Researcher: The starting design is a 69-residue minibinder against an SMI1/KNR4 family protein from Burkholderiales.

The target: MDAKLVSAIDELKILSAGKRIKTPAPDDVLISNYEKEIGFLFSDEYRLFLKDASTIFFGVMEPLVVTDERNDRCELSLAIQKARQIGLPFDWLPICEDNGDYYCIIPDGKIRFWSPDGVTVESWASLAEWINDVWISRG

The binder: MTKEEIYDYVFRIAKEKLKGRRPTPEQIRLKEIILNLKRLIELDMKGEFTEEDQKEFEEYYKLFKEAIQ

A model of the two together, with the target as the first chain:
Amino acid sequence: MDAKLVSAIDELKILSAGKRIKTPAPDDVLISNYEKEIGFLFSDEYRLFLKDASTIFFGVMEPLVVTDERNDRCELSLAIQKARQIGLPFDWLPICEDNGDYYCIIPDGKIRFWSPDGVTVESWASLAEWINDVWISRG
Amino acid sequence: MTKEEIYDYVFRIAKEKLKGRRPTPEQIRLKEIILNLKRLIELDMKGEFTEEDQKEFEEYYKLFKEAIQ
């Protein structure tokens, strides 16, 4: 487990200051059911992110969530369906939507920014780097 | 305005004002205000809205109205 990821999530929790949202964090059973449903194998880092970070309220990023509330506007399986309809590669896993663009985990494990409107070059080596450089720094 | 009309208005302004990939500092501040309003609206729709949430909503709605004028 990336120690920088644990540290980044701890910082998000402090910055959020306990602000409430309607969506509870998922447990491992729900996450495993999602893996089977959508056909992705989630890394240990992304599982931790889903459980400990995805439902943190901070700044201007709203990560996609694993949830039993399938009408949630940030729900992961619906977001994957929508992103694929507008051209997202099938093996890119969106983790956060931003005004019609996406941040995604790609097959080599890096994070990439993707837009239906053109070519993108932005990348981050890890979820920890994305949290620090995108979520916290822009927040 | 009814509660439903206020909620619809917030979502419509979000769609109109937060387009684009390179937000200005003003758009970033507006997005933060709007996300807080959406969070509180969603708590209300789930039936989990407290008196403290109502006070917070009123504070953010005031900021929202100031930001869009």
């Amino acid at each position: 487990m990336d120690a920088k990821l644990v540290s980044a999530i701890d910082e998000l929790k402090i910055l959020s200051a306990g602000k409430r949202i309607k969506t509870p964090a998922p447990d491992d059973v729900l996450i495993s059911n999602y893996e089977k449903e959508i056909g992705f194998l989630f890394s240990d880092e992304y599982r931790l992110f889903l459980k400990d970070a995805s439902t943190i309220f901070f700044g201007v990023m709203e990560p996609l969530v694993v949830t039993d509330e399938r009408n949630d506007r940030c729900e992961l399986s619906l977001a994957i369906q929508k992103a694929r309809q507008i051209g997202l590669p099938f093996d890119w896993l969106p983790i956060c939507e931003d005004n019609g663009d996406y941040y995604c985990i790609i097959p080599d494990g890096k994070i990439r920014f993707w837009s239906p409107d053109g070519v993108t070059v932005e990348s981050w080596a890890s979820l920890a780097e994305w949290i620090n450089d995108v979520w916290i720094s822009r927040g | 305005m009814t509660k439903e009309e206020i909620y619809d208005y917030v979502f419509r302004i979000a769609k109109e004002k937060l387009k684009g990939r390179r937000p200005t500092p003003e758009q970033i501040r507006l997005k933060e205000i709007i996300l807080n309003l959406k969070r509180l609206i969603e708590l209300d729709m789930k039936g989990e809205f407290t008196e403290e949430d109502q006070k917070e909503f009123e504070e953010y709605y005031k900021l929202f109205k100031e930001a869009i004028q």

How does it sit?

Modeller: Mainly along its second helix, against target loops. Lys31, Leu35 and Asn36 cover the patch around target Phe57 and Val60, while Arg39, Leu43 and Lys46 follow the target stretch from Lys19 to Lys22. From the third helix, Asp53 pairs with target Arg20, and Glu56 and Tyr60 reach target Lys19. Every structure and outcome here is a computed prediction, with no laboratory measurement behind it.

Researcher: Take tyrosine in place of Asp44, a second-helix residue with no lasting target contact. Is that an upgrade for binding?

Modeller: Yes, it's a predicted upgrade, and becomes the best design so far. The tyrosine has no steady partner either, so the benefit is probably indirect. Binder Arg21 now rests on target Phe113 and binder Lys38 pairs with target Glu62, though binder Arg39 stops packing against target Arg20.

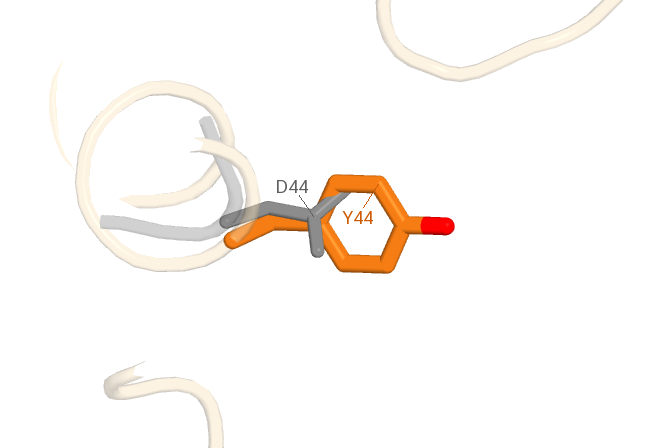
Tyrosine (orange) in place of Asp44 (gray), with no target residue, otherwise blue, near enough to draw. The close-ups each come from a single predicted structure, whose polar contacts are dashed; the description keeps to bonds found in a majority of the models.

Researcher: Loop residue Thr50 only grazes target Arg20. Tag the variant with isoleucine in its place: better, worse or tie.

Modeller: Worse, by prediction, so threonine stays. Isoleucine and binder Asp53 both pack against target Arg20, and binder Lys46 pairs with target Glu69. These added contacts don't explain the decline.

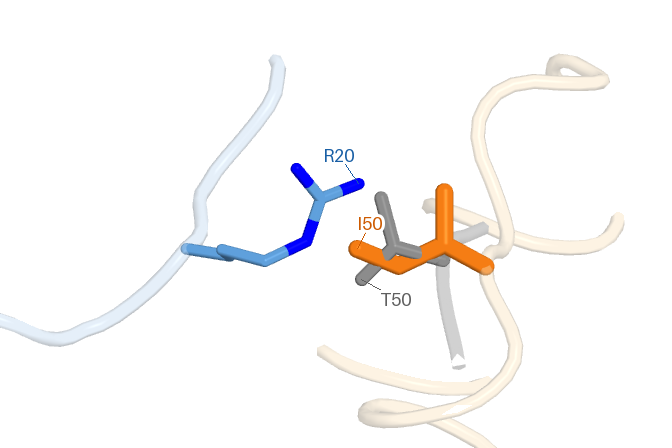
Isoleucine in place of Thr50, beside target Arg20.

Researcher: Next come leucine in place of Ile28, alanine in place of Glu32 and phenylalanine in place of Lys38, all on the second helix. Ile28 and Glu32 skim the area around target Val60, and Lys38 forms a salt bridge with target Glu62. My colleague expects poorer binding. Do you agree?

Modeller: No, it's predicted to bind more strongly, and all three mutations carry forward. Leu28 settles against target Val60, Phe38 lies against target Arg73, and binder Arg39 regains its packing with target Arg20. An aromatic ring plausibly suits arginine better than another positive charge does, but this variant can't apportion the credit.

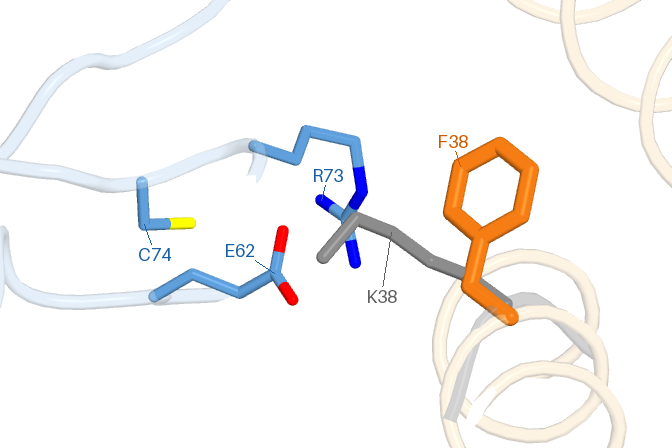
Phenylalanine in place of Lys38, with target Glu62, Arg73 and Cys74.

Researcher: Lys46 leans on target Lys22 and hydrogen-bonds to its backbone. Would tryptophan in its place hurt binding?

Modeller: No, no real effect is predicted, and lysine stays. Tryptophan packs against target Lys22 and Asn71, perhaps making up for the lost hydrogen bond.

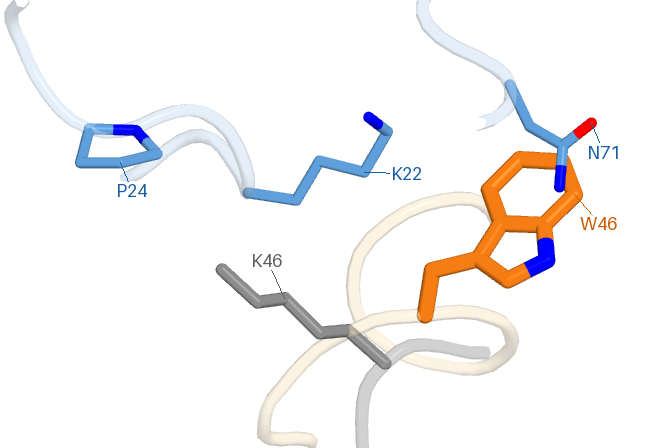
Tryptophan in place of Lys46, with target Lys22, Pro24 and Asn71.

Researcher: Lys31 packs against target Val60, hydrogen-bonds to its backbone and to target Asn99, and pairs with target Asp98. Say whether serine in its place raises binding.

Modeller: It doesn't; predicted binding falls sharply, and the binder can't be placed reliably. Serine is short and uncharged, so it presumably can't link those target sites as lysine does.

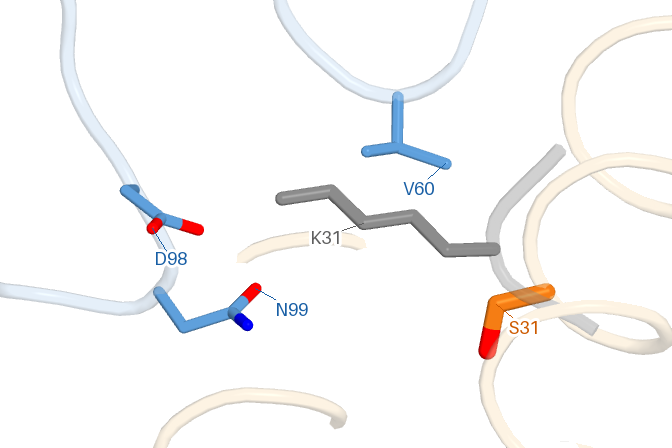
Serine in place of Lys31, overlaid on the earlier pose, with target Val60, Asp98 and Asn99.

Researcher: Consider leucine in place of Arg21, serine in place of Ala32 and tyrosine in place of Arg39. The first two positions make only glancing contact, while Arg39 lies across target Lys19, Arg20, Ile21 and Phe57. An upgrade?

Modeller: No, a steep predicted downgrade. Tyr39 keeps only target Phe57 and lacks arginine's hydrogen bond to the target Arg20 backbone. That may outweigh Leu21's new packing against target Phe113, though the mutations aren't separated.

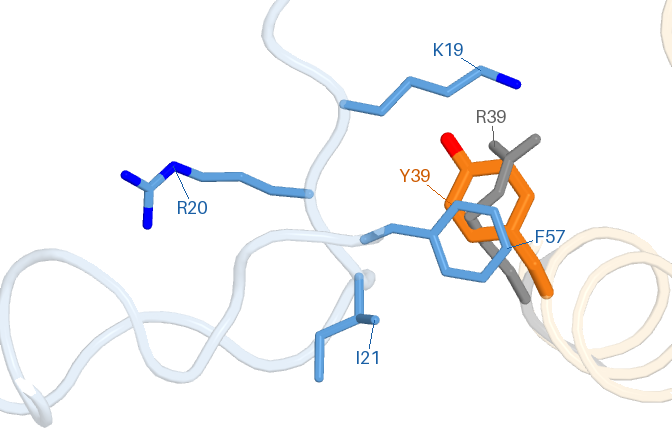
Tyrosine in place of Arg39, with target Lys19, Arg20, Ile21 and Phe57.

Researcher: Asp53 forms a salt bridge with target Arg20. Is glutamine in its place better, worse or a tie?

Modeller: Much worse, as modelled. Glutamine finds no stable partner, and binder Leu28, Lys31 and Asn36 each lose a contact, although binder Glu56 pairs with target Lys19. The Asp53 charge pair probably steadies the wider interface.

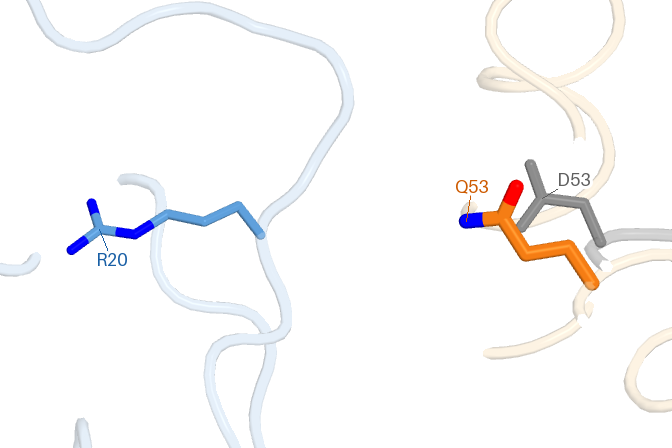
Glutamine in place of Asp53, beside target Arg20.

Researcher: Now asparagine in place of Leu35, serine in place of Asn36 and tyrosine in place of Phe38. Leu35 covers target Phe57, Val60 and Glu62, Asn36 hydrogen-bonds to target Lys19, and Phe38 rests on target Arg73. Is my colleague right to expect weaker binding?

Modeller: Yes, it's predicted to be far weaker, with no dependable pose to read contacts from. Losing hydrophobic cover at position 35 is one plausible cause among three.

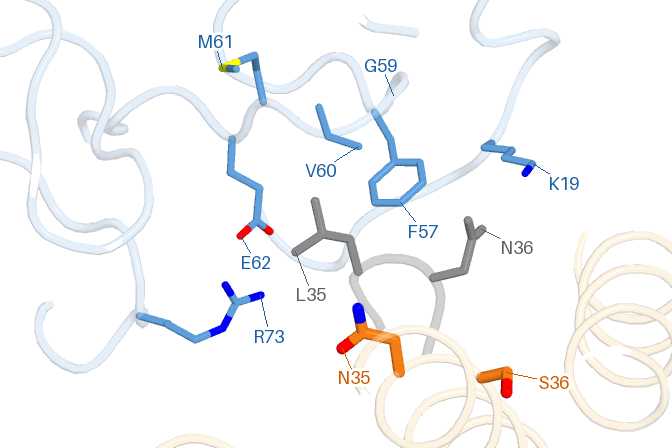
Asparagine in place of Leu35 and serine in place of Asn36, overlaid on the earlier pose near target Lys19, Phe57 and Val60.

Researcher: Would tryptophan in place of Phe11, tyrosine in place of Asn36 and glutamate in place of Phe38 hurt? Phe11, on the first helix, brushes target Arg73, which Phe38 packs against, and Asn36 meets target Lys19 and Phe57.

Modeller: Yes, they're predicted to hurt badly, leaving the binder's placement uncertain. Tyrosine may be too bulky at 36, and glutamate removes the ring at 38, but neither effect is isolated.

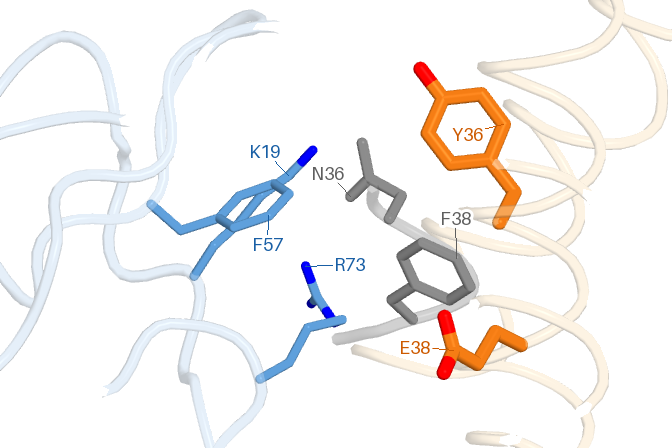
Tyrosine in place of Asn36 and glutamate in place of Phe38, overlaid on the earlier pose near target Lys19, Phe57 and Arg73.

Researcher: Leu18's backbone hydrogen-bonds to target Asn99, Leu28 sits on target Val60, and Glu56 just reaches target Lys19. Say whether arginine in place of Leu18, lysine in place of Leu28 and leucine in place of Glu56 raise binding.

Modeller: They don't; computed binding drops a long way. Lys28 trades target Val60 for a bond to the target Arg138 backbone, and Leu56 has no steady partner. Binder positions 18 and 31 both lose their bonds to target Asn99, which may loosen that end.

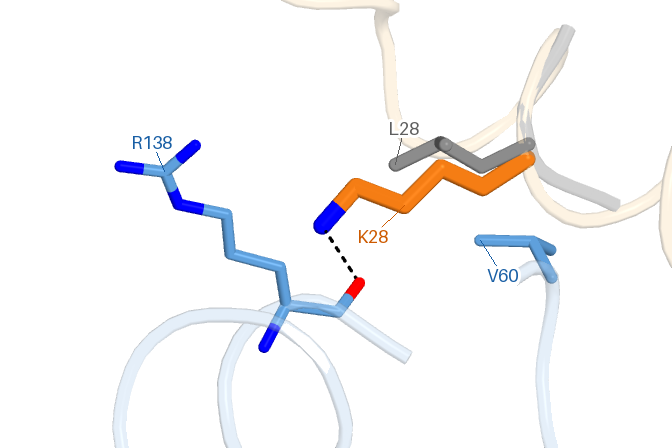
Lysine in place of Leu28, with target Val60 and Arg138.

Researcher: Arg39 spans target Lys19 through Ile21, plus target Phe57, despite sharing that lysine's positive charge. Is glutamine in its place an upgrade on the best design so far?

Modeller: No, it's a predicted downgrade. Glutamine keeps the bond to the target Arg20 backbone and packs against target Lys22 and Phe57, but gives up the other packing. Arginine's reach seems worth the nearby like charge.

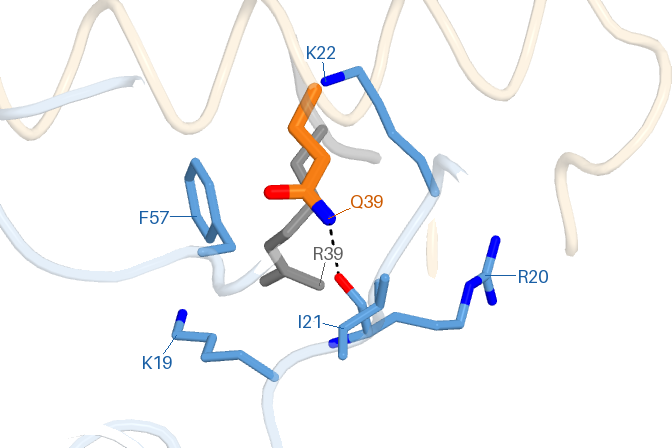
Glutamine in place of Arg39, with target Lys19 through Lys22 and Phe57.

Researcher: Phe38 lies against target Arg73. How would you tag glutamine in its place: better, worse or tie?

Modeller: Far worse, in the prediction. Glutamine hydrogen-bonds to that arginine, but binder Lys31, Asn36 and Arg39 each lose a contact. As a lone mutation, it suggests that the ring's broad face gives support a hydrogen bond can't replace.

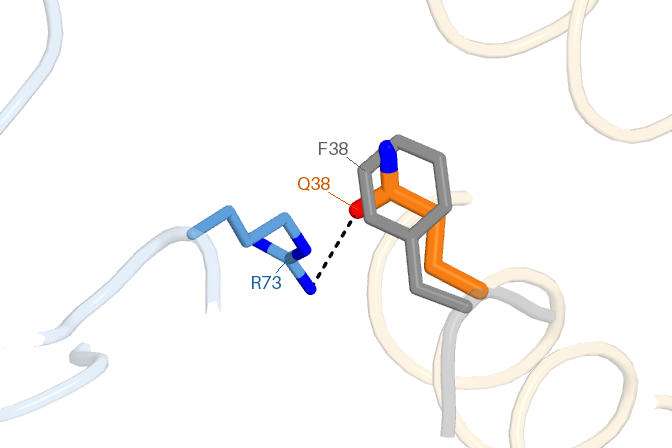
Glutamine in place of Phe38, beside target Arg73.

Researcher: Take phenylalanine in place of Leu28, valine in place of Ala32 and glutamate in place of Asn36. Leu28 packs against target Val60, Ala32 skims it, and Asn36 meets target Lys19 and Phe57. My colleague thinks this binds more poorly. Your opinion?

Modeller: The prediction agrees, by a wide margin, and offers no trustworthy pose. Three larger side chains might crowd this helix face, but the cause is unresolved.

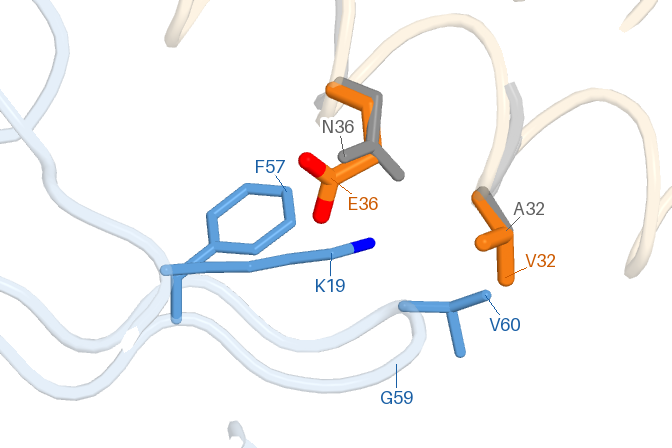
Glutamate in place of Asn36 and valine in place of Ala32, overlaid on the earlier pose near target Lys19, Phe57, Gly59 and Val60.

Researcher: Would asparagine in place of Leu18, alanine in place of Leu28 and tyrosine in place of Glu42 hurt? The leucines contact target Asn99 and Val60 respectively, while Glu42 rests on target Lys22 and pairs with target Arg73.

Modeller: Yes, they're expected to hurt greatly. Tyr42 hydrogen-bonds to target Glu69, Asn18 and Ala28 hardly reach their partners, and the binder shifts. Its Tyr7 and Phe38 both lose hold of target Arg73, which may contribute along with the missing salt bridge.

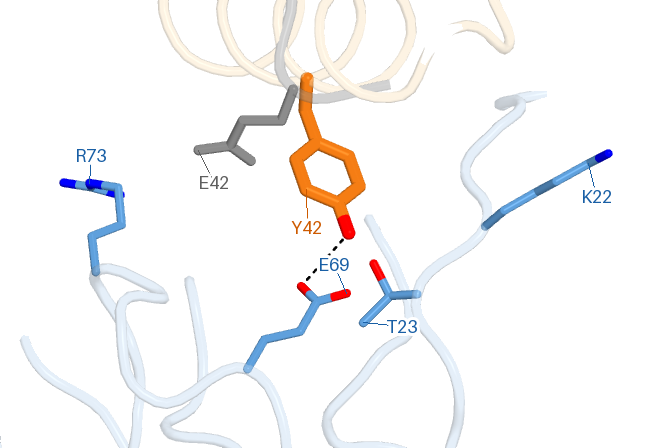
Tyrosine in place of Glu42, with target Lys22, Thr23, Glu69 and Arg73.

Researcher: Say whether lysine in place of Arg21, isoleucine in place of Leu28 and asparagine in place of Leu35 raise binding. Arg21 grazes target Asp101, and both leucines cover target Val60.

Modeller: They don't; modelled binding is much lower. Lys21 gains salt bridges to target Asp101 and Asp117, but Ile28 only skims target Val60. Asn35 bonds to that valine's backbone, while binder Lys31 loses its own bond there. Disturbing this hydrophobic patch is a likely cost.

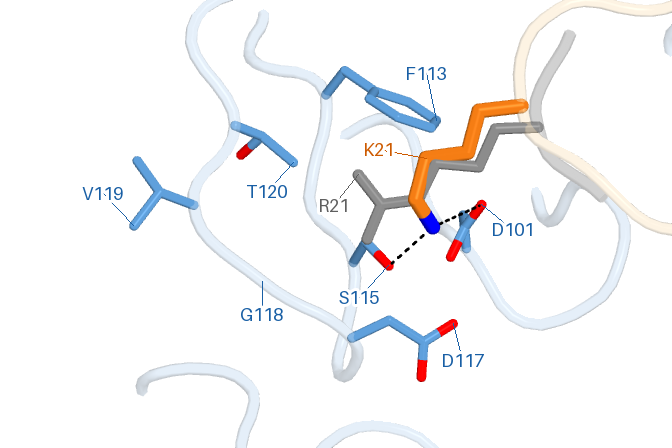
Lysine in place of Arg21, with target Asp101, Ser115, Asp117 and their neighbours.

Researcher: Next, serine in place of Lys31, methionine in place of Asn36 and aspartate in place of Arg39. Lys31 holds target Val60, Asp98 and Asn99, and the other two share target Lys19 and Phe57. Is this an upgrade?

Modeller: No, it's a large predicted downgrade, with no reliable placement. Serine at 31 does similar damage alone, so this says little about the other two.

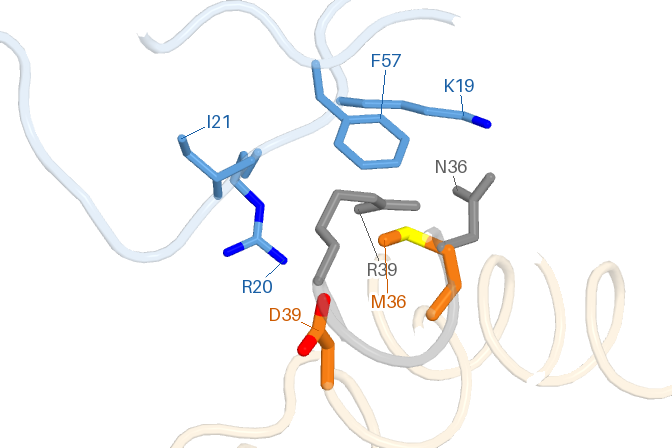
Aspartate in place of Arg39 and methionine in place of Asn36, overlaid on the earlier pose near target Lys19, Arg20, Ile21 and Phe57.

Researcher: Loop residue Arg21 lightly touches target Asp101, Val119 and Thr120. Tag lysine in its place, on its own: better, worse or tie.

Modeller: A predicted tie, so arginine stays. Lysine pairs with target Asp117, and the backbone of binder Gly20 bonds to target Asn99 as binder Lys31 lets go of it. The earlier loss involving Lys21 therefore probably comes from positions 28 or 35.

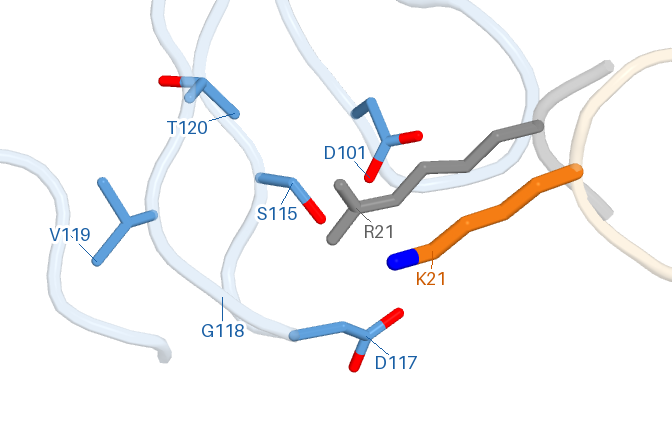
Lysine in place of Arg21, with target Asp101, Asp117, Val119 and Thr120.

Researcher: Ala32 scarcely meets target Gly59 and Val60. My colleague suspects glutamate in its place weakens binding. Is that true?

Modeller: No, predicted binding is comparable, and alanine stays. Glutamate makes the same faint contacts. Since this restores the starting residue, the earlier three-mutation gain likely comes from Leu28, Phe38 or both.

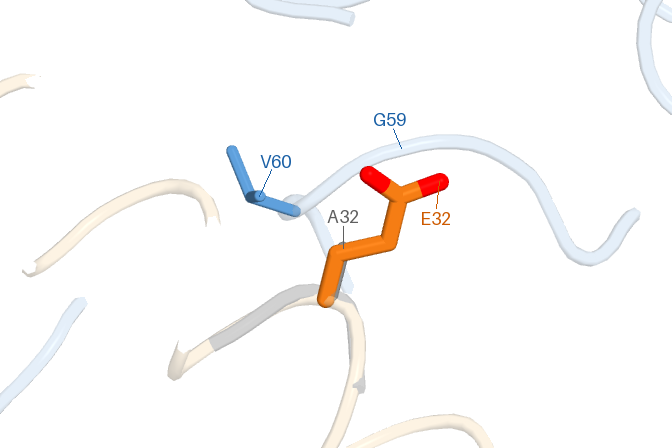
Glutamate in place of Ala32, with target Gly59 and Val60.

Researcher: Would tyrosine in place of Leu35 and aspartate in place of both Glu42 and Leu43 hurt? Leu35 covers target Phe57 and Val60, Glu42 pairs with target Arg73, and Leu43 lies along target Arg20, Ile21 and Lys22.

Modeller: Yes, severe harm is predicted, and no credible pose emerges. Replacing two packed leucines with a bulky ring and a short acid probably spoils the fit, though no single mutation can be blamed.

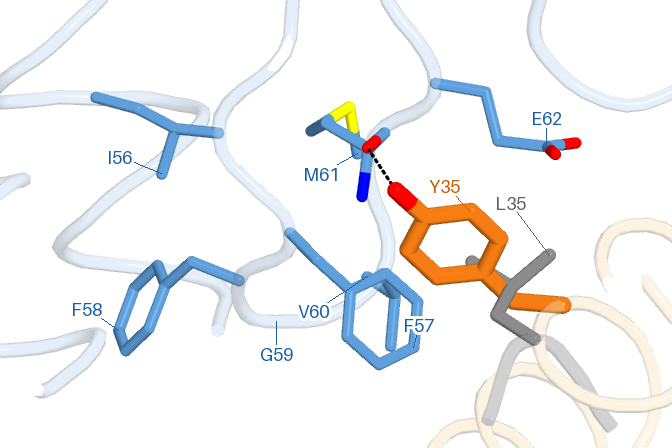
Tyrosine in place of Leu35, with target Ile56 through Glu62.

Researcher: Which design is best overall?

Modeller: The one with tyrosine in place of Asp44, leucine in place of Ile28, alanine in place of Glu32 and phenylalanine in place of Lys38. It's predicted to bind far better than the start, with a confidently modelled interface.

Its sequence: MTKEEIYDYVFRIAKEKLKGRRPTPEQLRLKAIILNLFRLIELYMKGEFTEEDQKEFEEYYKLFKEAIQ

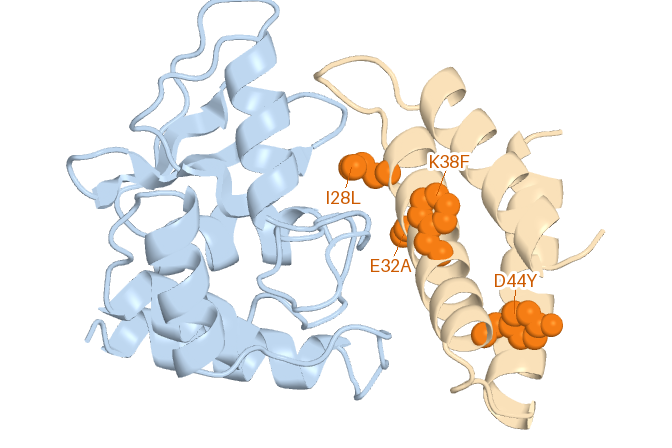
The final complex, target pale blue and binder pale orange, with side chains that differ from the start as orange spheres.

Researcher: So what does this target want from a binder?

Modeller: The predictions favor a helix laid across its loops, and single mutations support four positions most clearly. They favor a long, positive lysine at 31 for target Val60, Asp98 and Asn99, and an aromatic ring at 38 against target Arg73. They also favor arginine at 39 along target Lys19 through Ile21, and an acid at 53 facing target Arg20. Tyrosine at 44 helps too, apparently indirectly.

With less certainty, because these change only in groups, they favor leucines at 28 and 35 over target Val60, leucine at 43 beside target Ile21, a compact asparagine at 36 for target Lys19, and glutamate at 42 for target Arg73. Positions 21, 32 and 46 each tolerate the single mutation tried. Avoid shortening Lys31 or Arg39, neutralizing Asp53, or trading hydrophobic packing for polar groups, even when the trade brings a new hydrogen bond.